# Fitting an antibody Fv to the charged surface of OB0454

The site on OB0454, a UPF0178 protein from Oceanobacillus iheyensis, mixes basic loops, an acidic stretch of helix, neutral amides and a few hydrophobic side chains. Much of that surface is comfortable in water, so a binder has to repay the cost of displacing water with chemistry that matches each patch. Every structure and binding effect described here is computed rather than measured.

Target sequence: MKVYVDADACPVKDIIIKESGKQNIAVTLVTSLSHYSLHEHPSHVETIYVDTGADAADYRIMQLANKGDIIVTQDYGLASLALAKGCYVLHHKGFAYTNHNIDQLLQSRYLSAKERKSGKRTKGPKALTEEDRINFNQLFLQYITK

Starting Fv: VH: QVQLQESGPGLVKPSETLSLTCTVSGFFDEDDKWHWVRQAPGKGLEWLGVINLIGVIMYNTPFTSRLTISVDTSKNQFSLKLSSVTAADTAVYYCARQDDDESEHWGQGTLVTVSS VL: EIVLTQSPDFQSVTPKEKVTITCRASQSEELILHWYQQKPDQSPKLLIKHASKLESGIPSRFSGSGSGTDFTLTINSLEAEDAATYYCQQSYLGRRTFGQGTKLEIK

A model of the two together, with the target as the first chain:
């Protein structure tokens, strides 16, 4: 079992790196060159840089991931593909994507985007709450232990 | 300012389905969480479940076979259905919104009595 | 399933005294622990978040502490308006559980 992270917009990389290290589980961070960093990571963490194209990270993650691997992403399209491949797919807000909830998630995203285009007031995405970080930590531990 | 109002029938017959709606003033935020909680007369609080627009639906374990929580963003409503009710389901039912700063806003509650 | 046991079930106290209410979790998980106040015929009100963080608008006489399986709500210098039932509540994997409650009366 390995962990693949869509890292450009992942606010829980610190949790993933810390907890996977305790279980000696390999992590691959897939990120665009526009987010290049000199920051060094522990030996169980690898960074793969991709071009800044819209789908480059998704394509690379799907090339690398196998059935039973864990994928962390906020991209519902990537999540749908990864679920079909038999991966476990986690959202940084502390929930797992499933075949049962993915259609509801896609519908919700469509309605929110439609309301923004119509000029109706909506709140944009917020920073993670302390509860969201704890929920993700609990969820991630559930998947990497046992 | 967020306000929540529970509504539905105050009396439900045994074996039927209890249906409640929580109407939210303002708009739904995809990051907020909406909870249902009940309290039997003279008893403590019992969490029933939570829903948000990101895709989290969680039920309290004893209710997983009888409880359905749903949302209708076009009406600013989220709903609860509890099937096969008995007198043990008599309670005040609350809806609550949990905001992105983890503040909570609770409805006033609505009493549902299960009786023939 | 995680069970929260509060102690005491009931306490009659004199104004201006210190009150301590405990909450014990049945399992040693990293729980999110909150405290609520409920006055008669009112909805519950969040007091303390994450064991020790005072909610905005709550008087500073309320405080919380604890970790692991043992948590405490403290009311320093009790006021008459603090007569209520107090609940601890945990969250784990997105599911919440309430304690059975502690009823606090003013003598």
């Amino acid at each position: 079992m390995k962990v693949y992270v869509d890292a450009d917009a992942c606010p829980v990389k610190d949790i993933i790196i810390k907890e996977s290290g305790k279980q000696n589980i390999a992590v691959t961070l897939v990120t665009s060159l526009s987010h290049y960093s000199l920051h060094e990571h522990p030996s169980h963490v690898e960074t793969i840089y991709v071009d800044t194209g819209a789908d480059a990270a998704d394509y690379r993650i799907m090339q690398l991931a196998n059935k039973g691997d864990i994928i962390v992403t906020q991209d519902y399209g990537l999540a749908s593909l990864a679920l079909a491949k038999g991966c476990y797919v986690l959202h940084h807000k502390g929930f797992a994507y499933t075949n049962h909830n993915i259609d509801q998630l896609l519908q919700s995203r469509y309605l929110s985007a439609k309301e923004r285009k119509s000029g109706k007031r909506t709140k944009g995405p917020k920073a993670l709450t302390e509860e969201d970080r704890i929920n993700f930590n609990q969820l991630f531990l559930q998947y990497i232990t046992k | 300012q967020v306000q929540l109002q529970e509504s539905g029938p105050g009396l439900v017959k045994p074996s039927e389905t209890l249906s409640l709606t929580c109407t939210v003033s303002g708009f739904f935020d995809e990051d907020d969480k909406w909870h249902w909680v009940r309290q039997a007369p003279g008893k403590g609080l019992e969490w029933l479940g939570v829903i948000n627009l990101i895709g989290v639906i969680m039920y309290n374990t004893p209710f997983t076979s009888r409880l359905t929580i749903s949302v209708d963003t076009s009406k600013n409503q989220f709903s609860l259905k509890l099937s096969s009710v008995t007198a043990a389901d008599t309670a005040v039912y609350y809806c609550a919104r949990q905001d992105d700063d983890e503040s909570e806003h609770w409805g006033q509650g609505t009493l549902v009595t299960v009786s023939s | 399933e995680i069970v929260l046991t509060q102690s005491p079930d009931f306490q009659s106290v004199t104004p201006k005294e210190k009150v301590t209410i405990t909450c014990r979790a049945s399992q040693s998980e990293e729980l999110i622990l909150h405290w609520y106040q409920q006055k008669p015929d009112q909805s519950p009100k969040l007091l303390i978040k994450h064991a020790s963080k005072l909610e905005s608008g709550i008087p500073s006489r309320f405080s919380g502490s604890g970790s692991g399986t043992d948590f405490t709500l403290t009311i320093n210098s009790l006021e008459a308006e603090d007569a209520a039932t107090y609940y601890c509540q945990q969250s784990y994997l997105g599911r919440r559980t309430f304690g059975q409650g502690t009823k606090l009366e003013i003598k």

Numbering runs sequentially along each chain and follows no antibody scheme. Binder residues carry VH or VL, and all others belong to the target. Each step modifies the template, meaning the best design so far.

## Step 1: VH glutamate 30 to methionine, aspartate 31 to tryptophan and arginine 97 to aspartate

Owing to these substitutions, the modelled complex weakens. In CDR-H1, VH Asp31 forms a salt bridge with Lys93 and a hydrogen bond to the Lys126 backbone. Tryptophan trades both for packing against His91, Lys93 and Pro125. VH position 30 only grazes the target and VH position 97 makes no lasting contact, before or after. The lost polar pairing is a plausible cause, though not an isolated one, and the starting design remains the template.

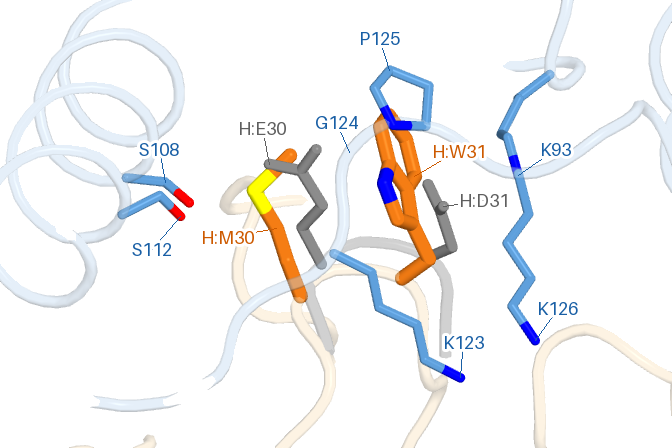
VH aspartate 31 to tryptophan and glutamate 30 to methionine near Lys93, Ser112, Pro125 and Lys126, with old side chains gray, new ones orange and target residues blue. Each close-up shows one of several predicted models, with close polar atoms joined by dashes; a bond that most other predictions lack is treated as absent in the text.

## Step 2: VH glycine 55 to tyrosine, arginine 97 to methionine and glutamate 102 to lysine; VL lysine 53 to arginine

On this prediction, the set would make binding far weaker, and it is dropped. In the template, VH Glu102 hydrogen-bonds to Thr129 and the backbone of Glu130 and Glu131, an acceptor role that lysine cannot fill. VH Gly55 lies near Asn101 and Leu105, where a ring might not fit, and VL Lys53 pairs with Glu130. The variant cannot be placed reliably on the target, so any explanation is conjecture.

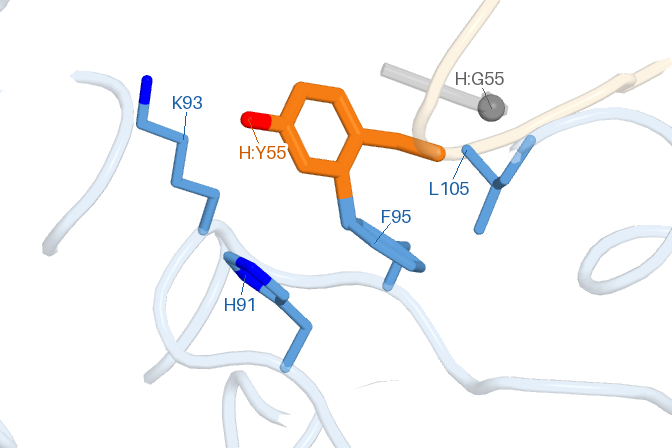
VH glycine 55 to tyrosine, with His91, Lys93, Phe95 and Leu105.

## Step 3: VL isoleucine 32 to leucine

According to the prediction, this substitution makes the binder worse at holding the target. Both isomers rest against Glu131 and Ile134, so the local contacts do not explain it. Farther away, VH Lys33 loses its bridge to Glu131 and VH Ile54 leaves Phe95, although CDR-H1 gains other salt bridges. The template keeps isoleucine.

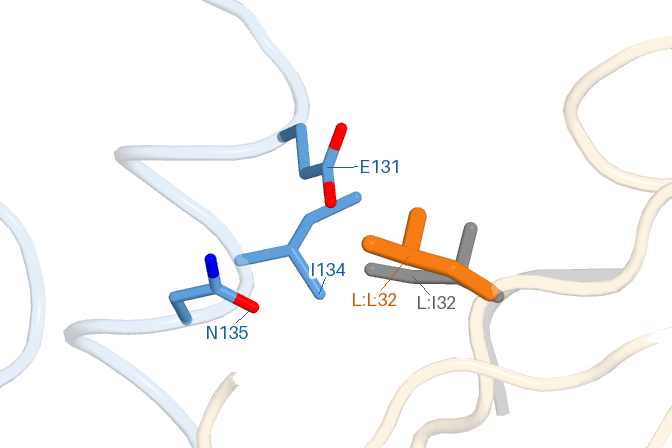
VL isoleucine 32 to leucine beside Glu131, Ile134 and Asn135.

## Step 4: VH aspartate 100 to threonine; VL leucine 31 to lysine and glycine 94 to asparagine

These substitutions yield a binder predicted to grip the target more firmly than the template does. Curiously, VH position 100 gives up a salt bridge with Lys126 and now only brushes Thr129. VL Lys31 just reaches Gln138, and VL Asn94 lies lightly against Gly94, Glu131 and Asn135. The benefit may be indirect, since VH Glu30 gains a bridge to Arg109 and the VH Ile54 backbone bonds to Tyr76. All three substitutions enter the template.

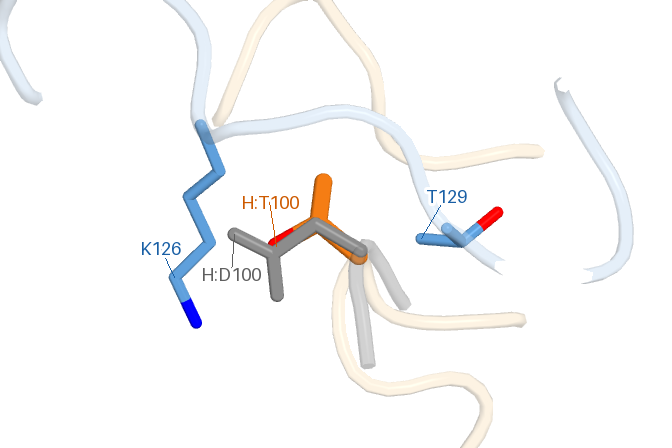
VH aspartate 100 to threonine, with Lys126 and Thr129.

## Step 5: VH lysine 33 to histidine and leucine 53 to serine; VL tyrosine 92 to asparagine and asparagine 94 to histidine

With these changes, the computed complex weakens greatly. Histidine, shorter and mostly neutral, does not keep the salt bridge from VH Lys33 to Glu131. The backbone bond from VH position 53 to Ser108 also goes, as does the packing of VL Tyr92 on Gln138. VL His94 gains hydrogen bonds to Asn135 and the backbone of Lys93 and Gly94, apparently too little compensation. The template stands.

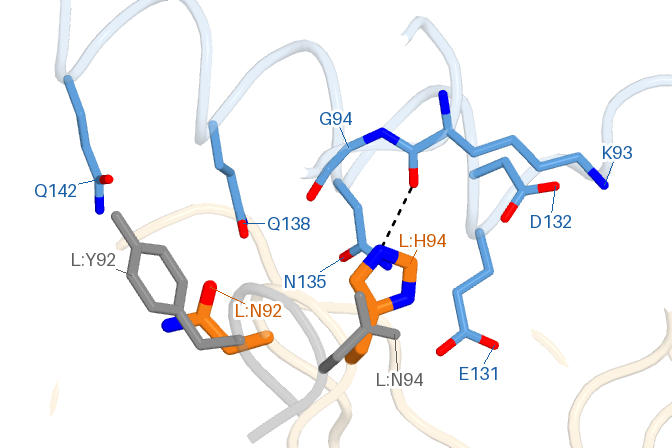
VL asparagine 94 to histidine and tyrosine 92 to asparagine near target Lys93, Gly94, Asn135 and Gln138.

## Step 6: VH phenylalanine 28 to isoleucine

On this prediction, isoleucine would make binding stronger. The phenylalanine only skims Arg121, and its replacement has no steady partner. I suspect that the smaller, branched side chain lets CDR-H1 settle differently. Its neighbour VH Asp29 gains a bridge to Lys126, while in CDR-H2, VH Val56 meets Phe95 and the VH Gly55 backbone bonds to Asn101. Some other contacts lapse, but the substitution is carried forward.

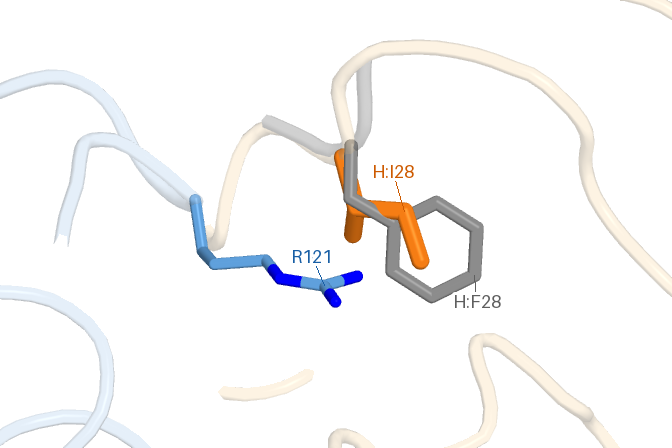
VH phenylalanine 28 to isoleucine, with Arg121.

## Step 7: VL isoleucine 32 to leucine

In the present template, leucine is predicted to leave the binder about as good at holding the target. Packing on Glu131 and Ile134 persists, while VH contacts are exchanged elsewhere. The penalty in step 3 therefore seems to depend on the surrounding sequence. The template is unchanged.

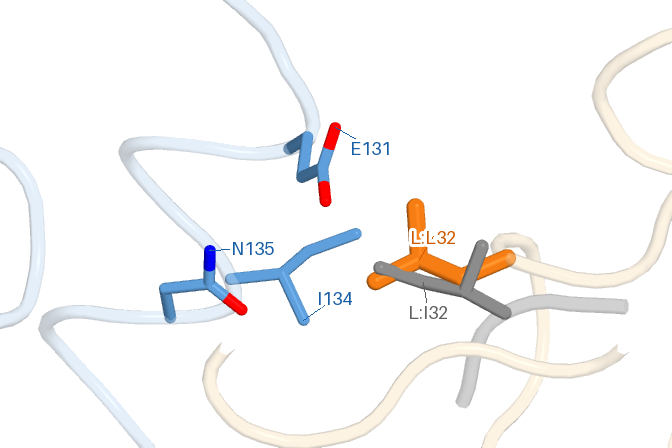
VL isoleucine 32 to leucine against Glu131, Ile134 and Asn135.

## Step 8: VL tyrosine 92 to leucine

This substitution yields a binder expected to grip about as firmly as the template. Leucine lies against Gln138 as tyrosine does, which suggests that this contact needs some bulk but neither an aromatic ring nor a hydroxyl. Tyrosine stays.

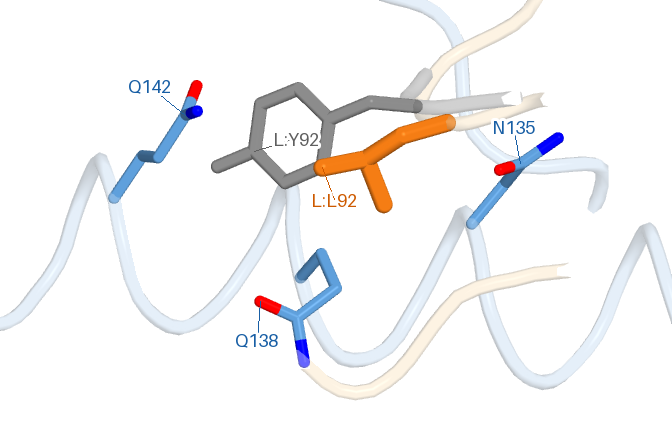
VL tyrosine 92 to leucine, with Asn135, Gln138 and Gln142.

## Step 9: VH glutamate 30 to aspartate; VL glutamate 30 to valine, isoleucine 32 to leucine and tyrosine 92 to leucine

After these substitutions, the modelled complex holds together much as before. VH Asp30 exchanges a bridge to Arg116 for bridges to Arg109, Arg121 and Lys123. VL Val30 has no steady contact, VL Leu32 packs as usual, and VL Leu92 now only grazes Asn135 and Gln138. Exposed ion pairs often repay little more than their desolvation, and the loss of the VL Lys53 bridge to Glu130 may offset any gain. Nothing is carried forward.

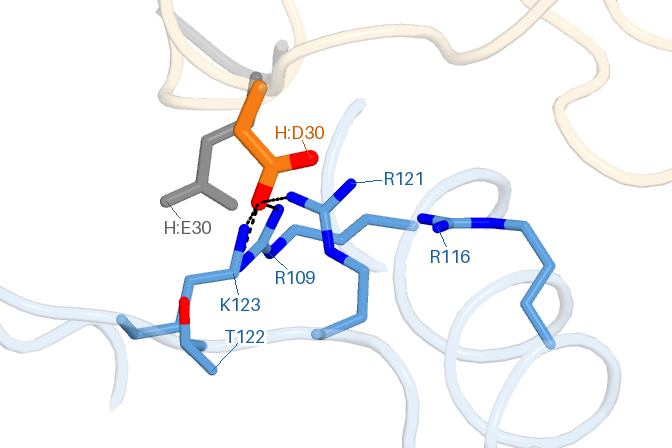
VH glutamate 30 to aspartate among Arg109, Arg116, Arg121 and Lys123.

## Step 10: VH glutamate 30 to aspartate, tryptophan 34 to tyrosine and glutamine 98 to arginine

As modelled, this combination would make binding weaker. VH Arg98 turns a hydrogen bond to Glu131 into a salt bridge, VH Asp30 pairs with Arg109 instead of Arg116, and VH position 34 stays out of contact. However, the Fv shifts, and CDR-H2 loses contacts with Phe95 and Asn101, which may outweigh the attractive charge pairing. The template is retained.

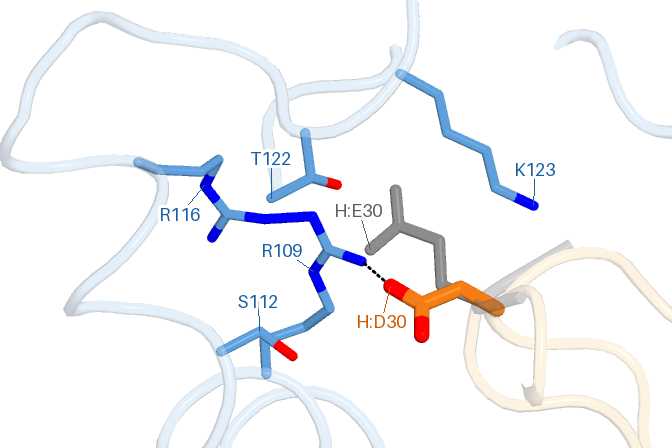
VH glutamate 30 to aspartate, with Arg109, Ser112, Arg116 and Lys123.

## Step 11: VH glutamine 98 to glutamate and threonine 100 to aspartate; VL isoleucine 32 to leucine and alanine 51 to threonine

According to the prediction, the binder is essentially no better or worse at holding the target. VH Glu98 replaces the hydrogen bond to Glu131 with a close approach of like charges, whereas VH Asp100 recovers the Lys126 salt bridge. These effects may cancel as the pose shifts. VL Leu32 preserves the packing, and VL Thr51 finds no partner. The set is not adopted.

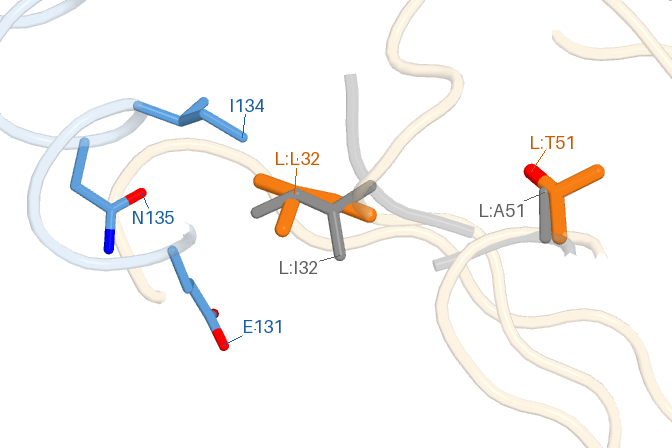
VL isoleucine 32 to leucine and alanine 51 to threonine, with Glu131, Ile134 and Asn135.

## Step 12: VH tryptophan 34 to tyrosine and asparagine 52 to phenylalanine; VL glutamate 30 to valine and isoleucine 32 to leucine

Together these yield a binder predicted to grip slightly more firmly than the template. VH Asn52 has no steady contact, but phenylalanine packs against Phe95. The pose adjusts so that VH Leu53 also meets Phe95 and VH Val56 reaches Leu105, although VH Ile54 moves from Phe95 to Ser108. VH Tyr34 and VL Val30 remain out of contact, and VL Leu32 keeps the same partners. Hydrophobic burial is a reasonable explanation, but the substitutions are not tested separately here. All four join the template.

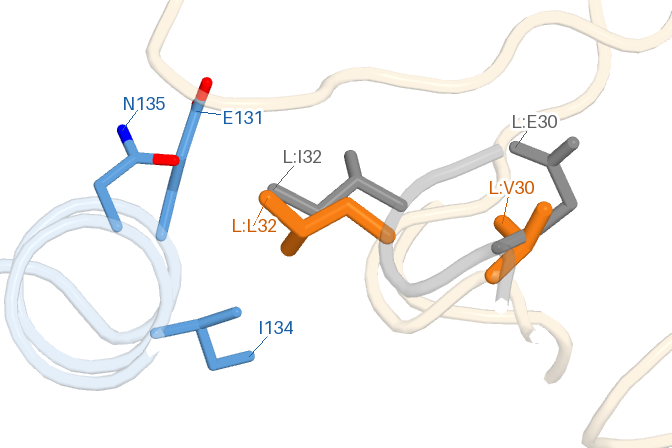
VL isoleucine 32 to leucine and glutamate 30 to valine, with Glu131, Ile134 and Asn135.

## Step 13: VH phenylalanine 27 to aspartate and glutamate 102 to lysine; VL lysine 31 to serine

Owing to this set, the predicted complex weakens. VH Phe27 packs against Arg121, which aspartate scarcely reaches despite its complementary charge. VH Lys102 loses the contacts with Thr129 and the Glu131 backbone and forms no bridge to the nearby acids. VL Ser31 trades packing on Ile134 for a hydrogen bond to Gln138. As in step 2, the glutamate's hydrogen bonding may be worth more than relief of its charge repulsion. The template stays.

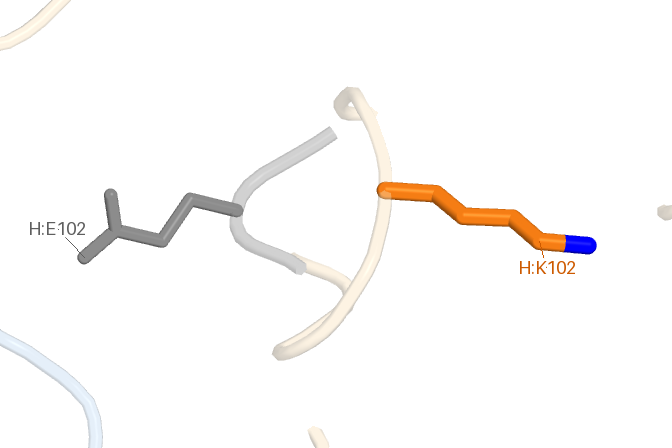
VH glutamate 102 to lysine, with the old binder laid onto the new pose and no target residue near enough to draw.

## Step 14: VH phenylalanine 52 to asparagine and isoleucine 57 to threonine; VL tyrosine 92 to leucine and asparagine 94 to glycine

On this prediction, binding would be far weaker, and the set is discarded. It removes the VH ring that meets Phe95 and the VL amide that now hydrogen-bonds to Asn135. These are the likelier causes, since VH Ile57 only brushes Gln104 and VL Leu92 is tolerated in step 8. No dependable pose emerges to check that reading.

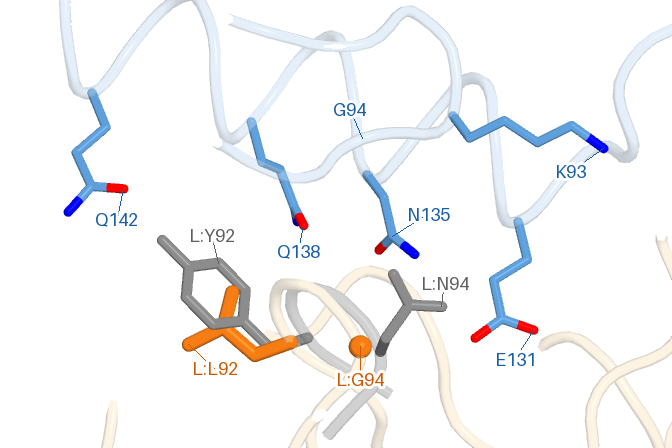
VL asparagine 94 to glycine and tyrosine 92 to leucine, with target Lys93, Gly94, Asn135 and Gln138.

## What this target wants from a binder

The best design is the template from step 12, which is predicted to bind far better than the start. It carries VH Ile28, VH Tyr34, VH Phe52 and VH Thr100, together with VL Val30, VL Lys31, VL Leu32 and VL Asn94.

Final Fv: VH: QVQLQESGPGLVKPSETLSLTCTVSGFIDEDDKYHWVRQAPGKGLEWLGVIFLIGVIMYNTPFTSRLTISVDTSKNQFSLKLSSVTAADTAVYYCARQDTDESEHWGQGTLVTVSS VL: EIVLTQSPDFQSVTPKEKVTITCRASQSEVKLLHWYQQKPDQSPKLLIKHASKLESGIPSRFSGSGSGTDFTLTINSLEAEDAATYYCQQSYLNRRTFGQGTKLEIK

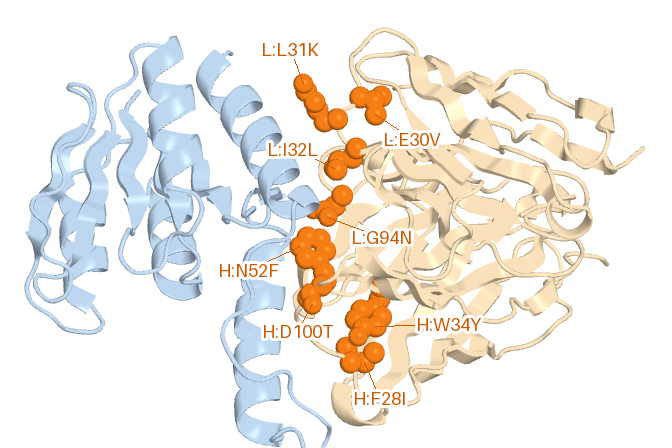
The whole final complex, with the target pale blue, the binder pale orange and side chains that differ from the start as orange spheres.

The predictions favor hydrophobic cover for Phe95 and Leu105, supplied by VH Phe52, VH Leu53 and VH Val56, and an aromatic ring at VH position 27 against Arg121. Around the acidic stretch they favor lysines at VH position 33 and VL position 53, paired with Asp132 and Glu130, plus hydrogen bonds from VH Gln98 to Glu131 and from VH Glu102 to its backbone. Along the rest of that helix, they favor an aliphatic side chain at VL position 32 against Ile134, bulk at VL positions 92 and 93 against Gln138, and an amide at VL position 94 for Asn135.

They argue against lysine at VH position 102, tryptophan at VH position 31, and stripping several established contacts at once, although each warning comes from combined substitutions. Extra salt bridges are no reliable guide to better predicted binding here, and a residue with no steady contact, such as VH Ile28, can still matter.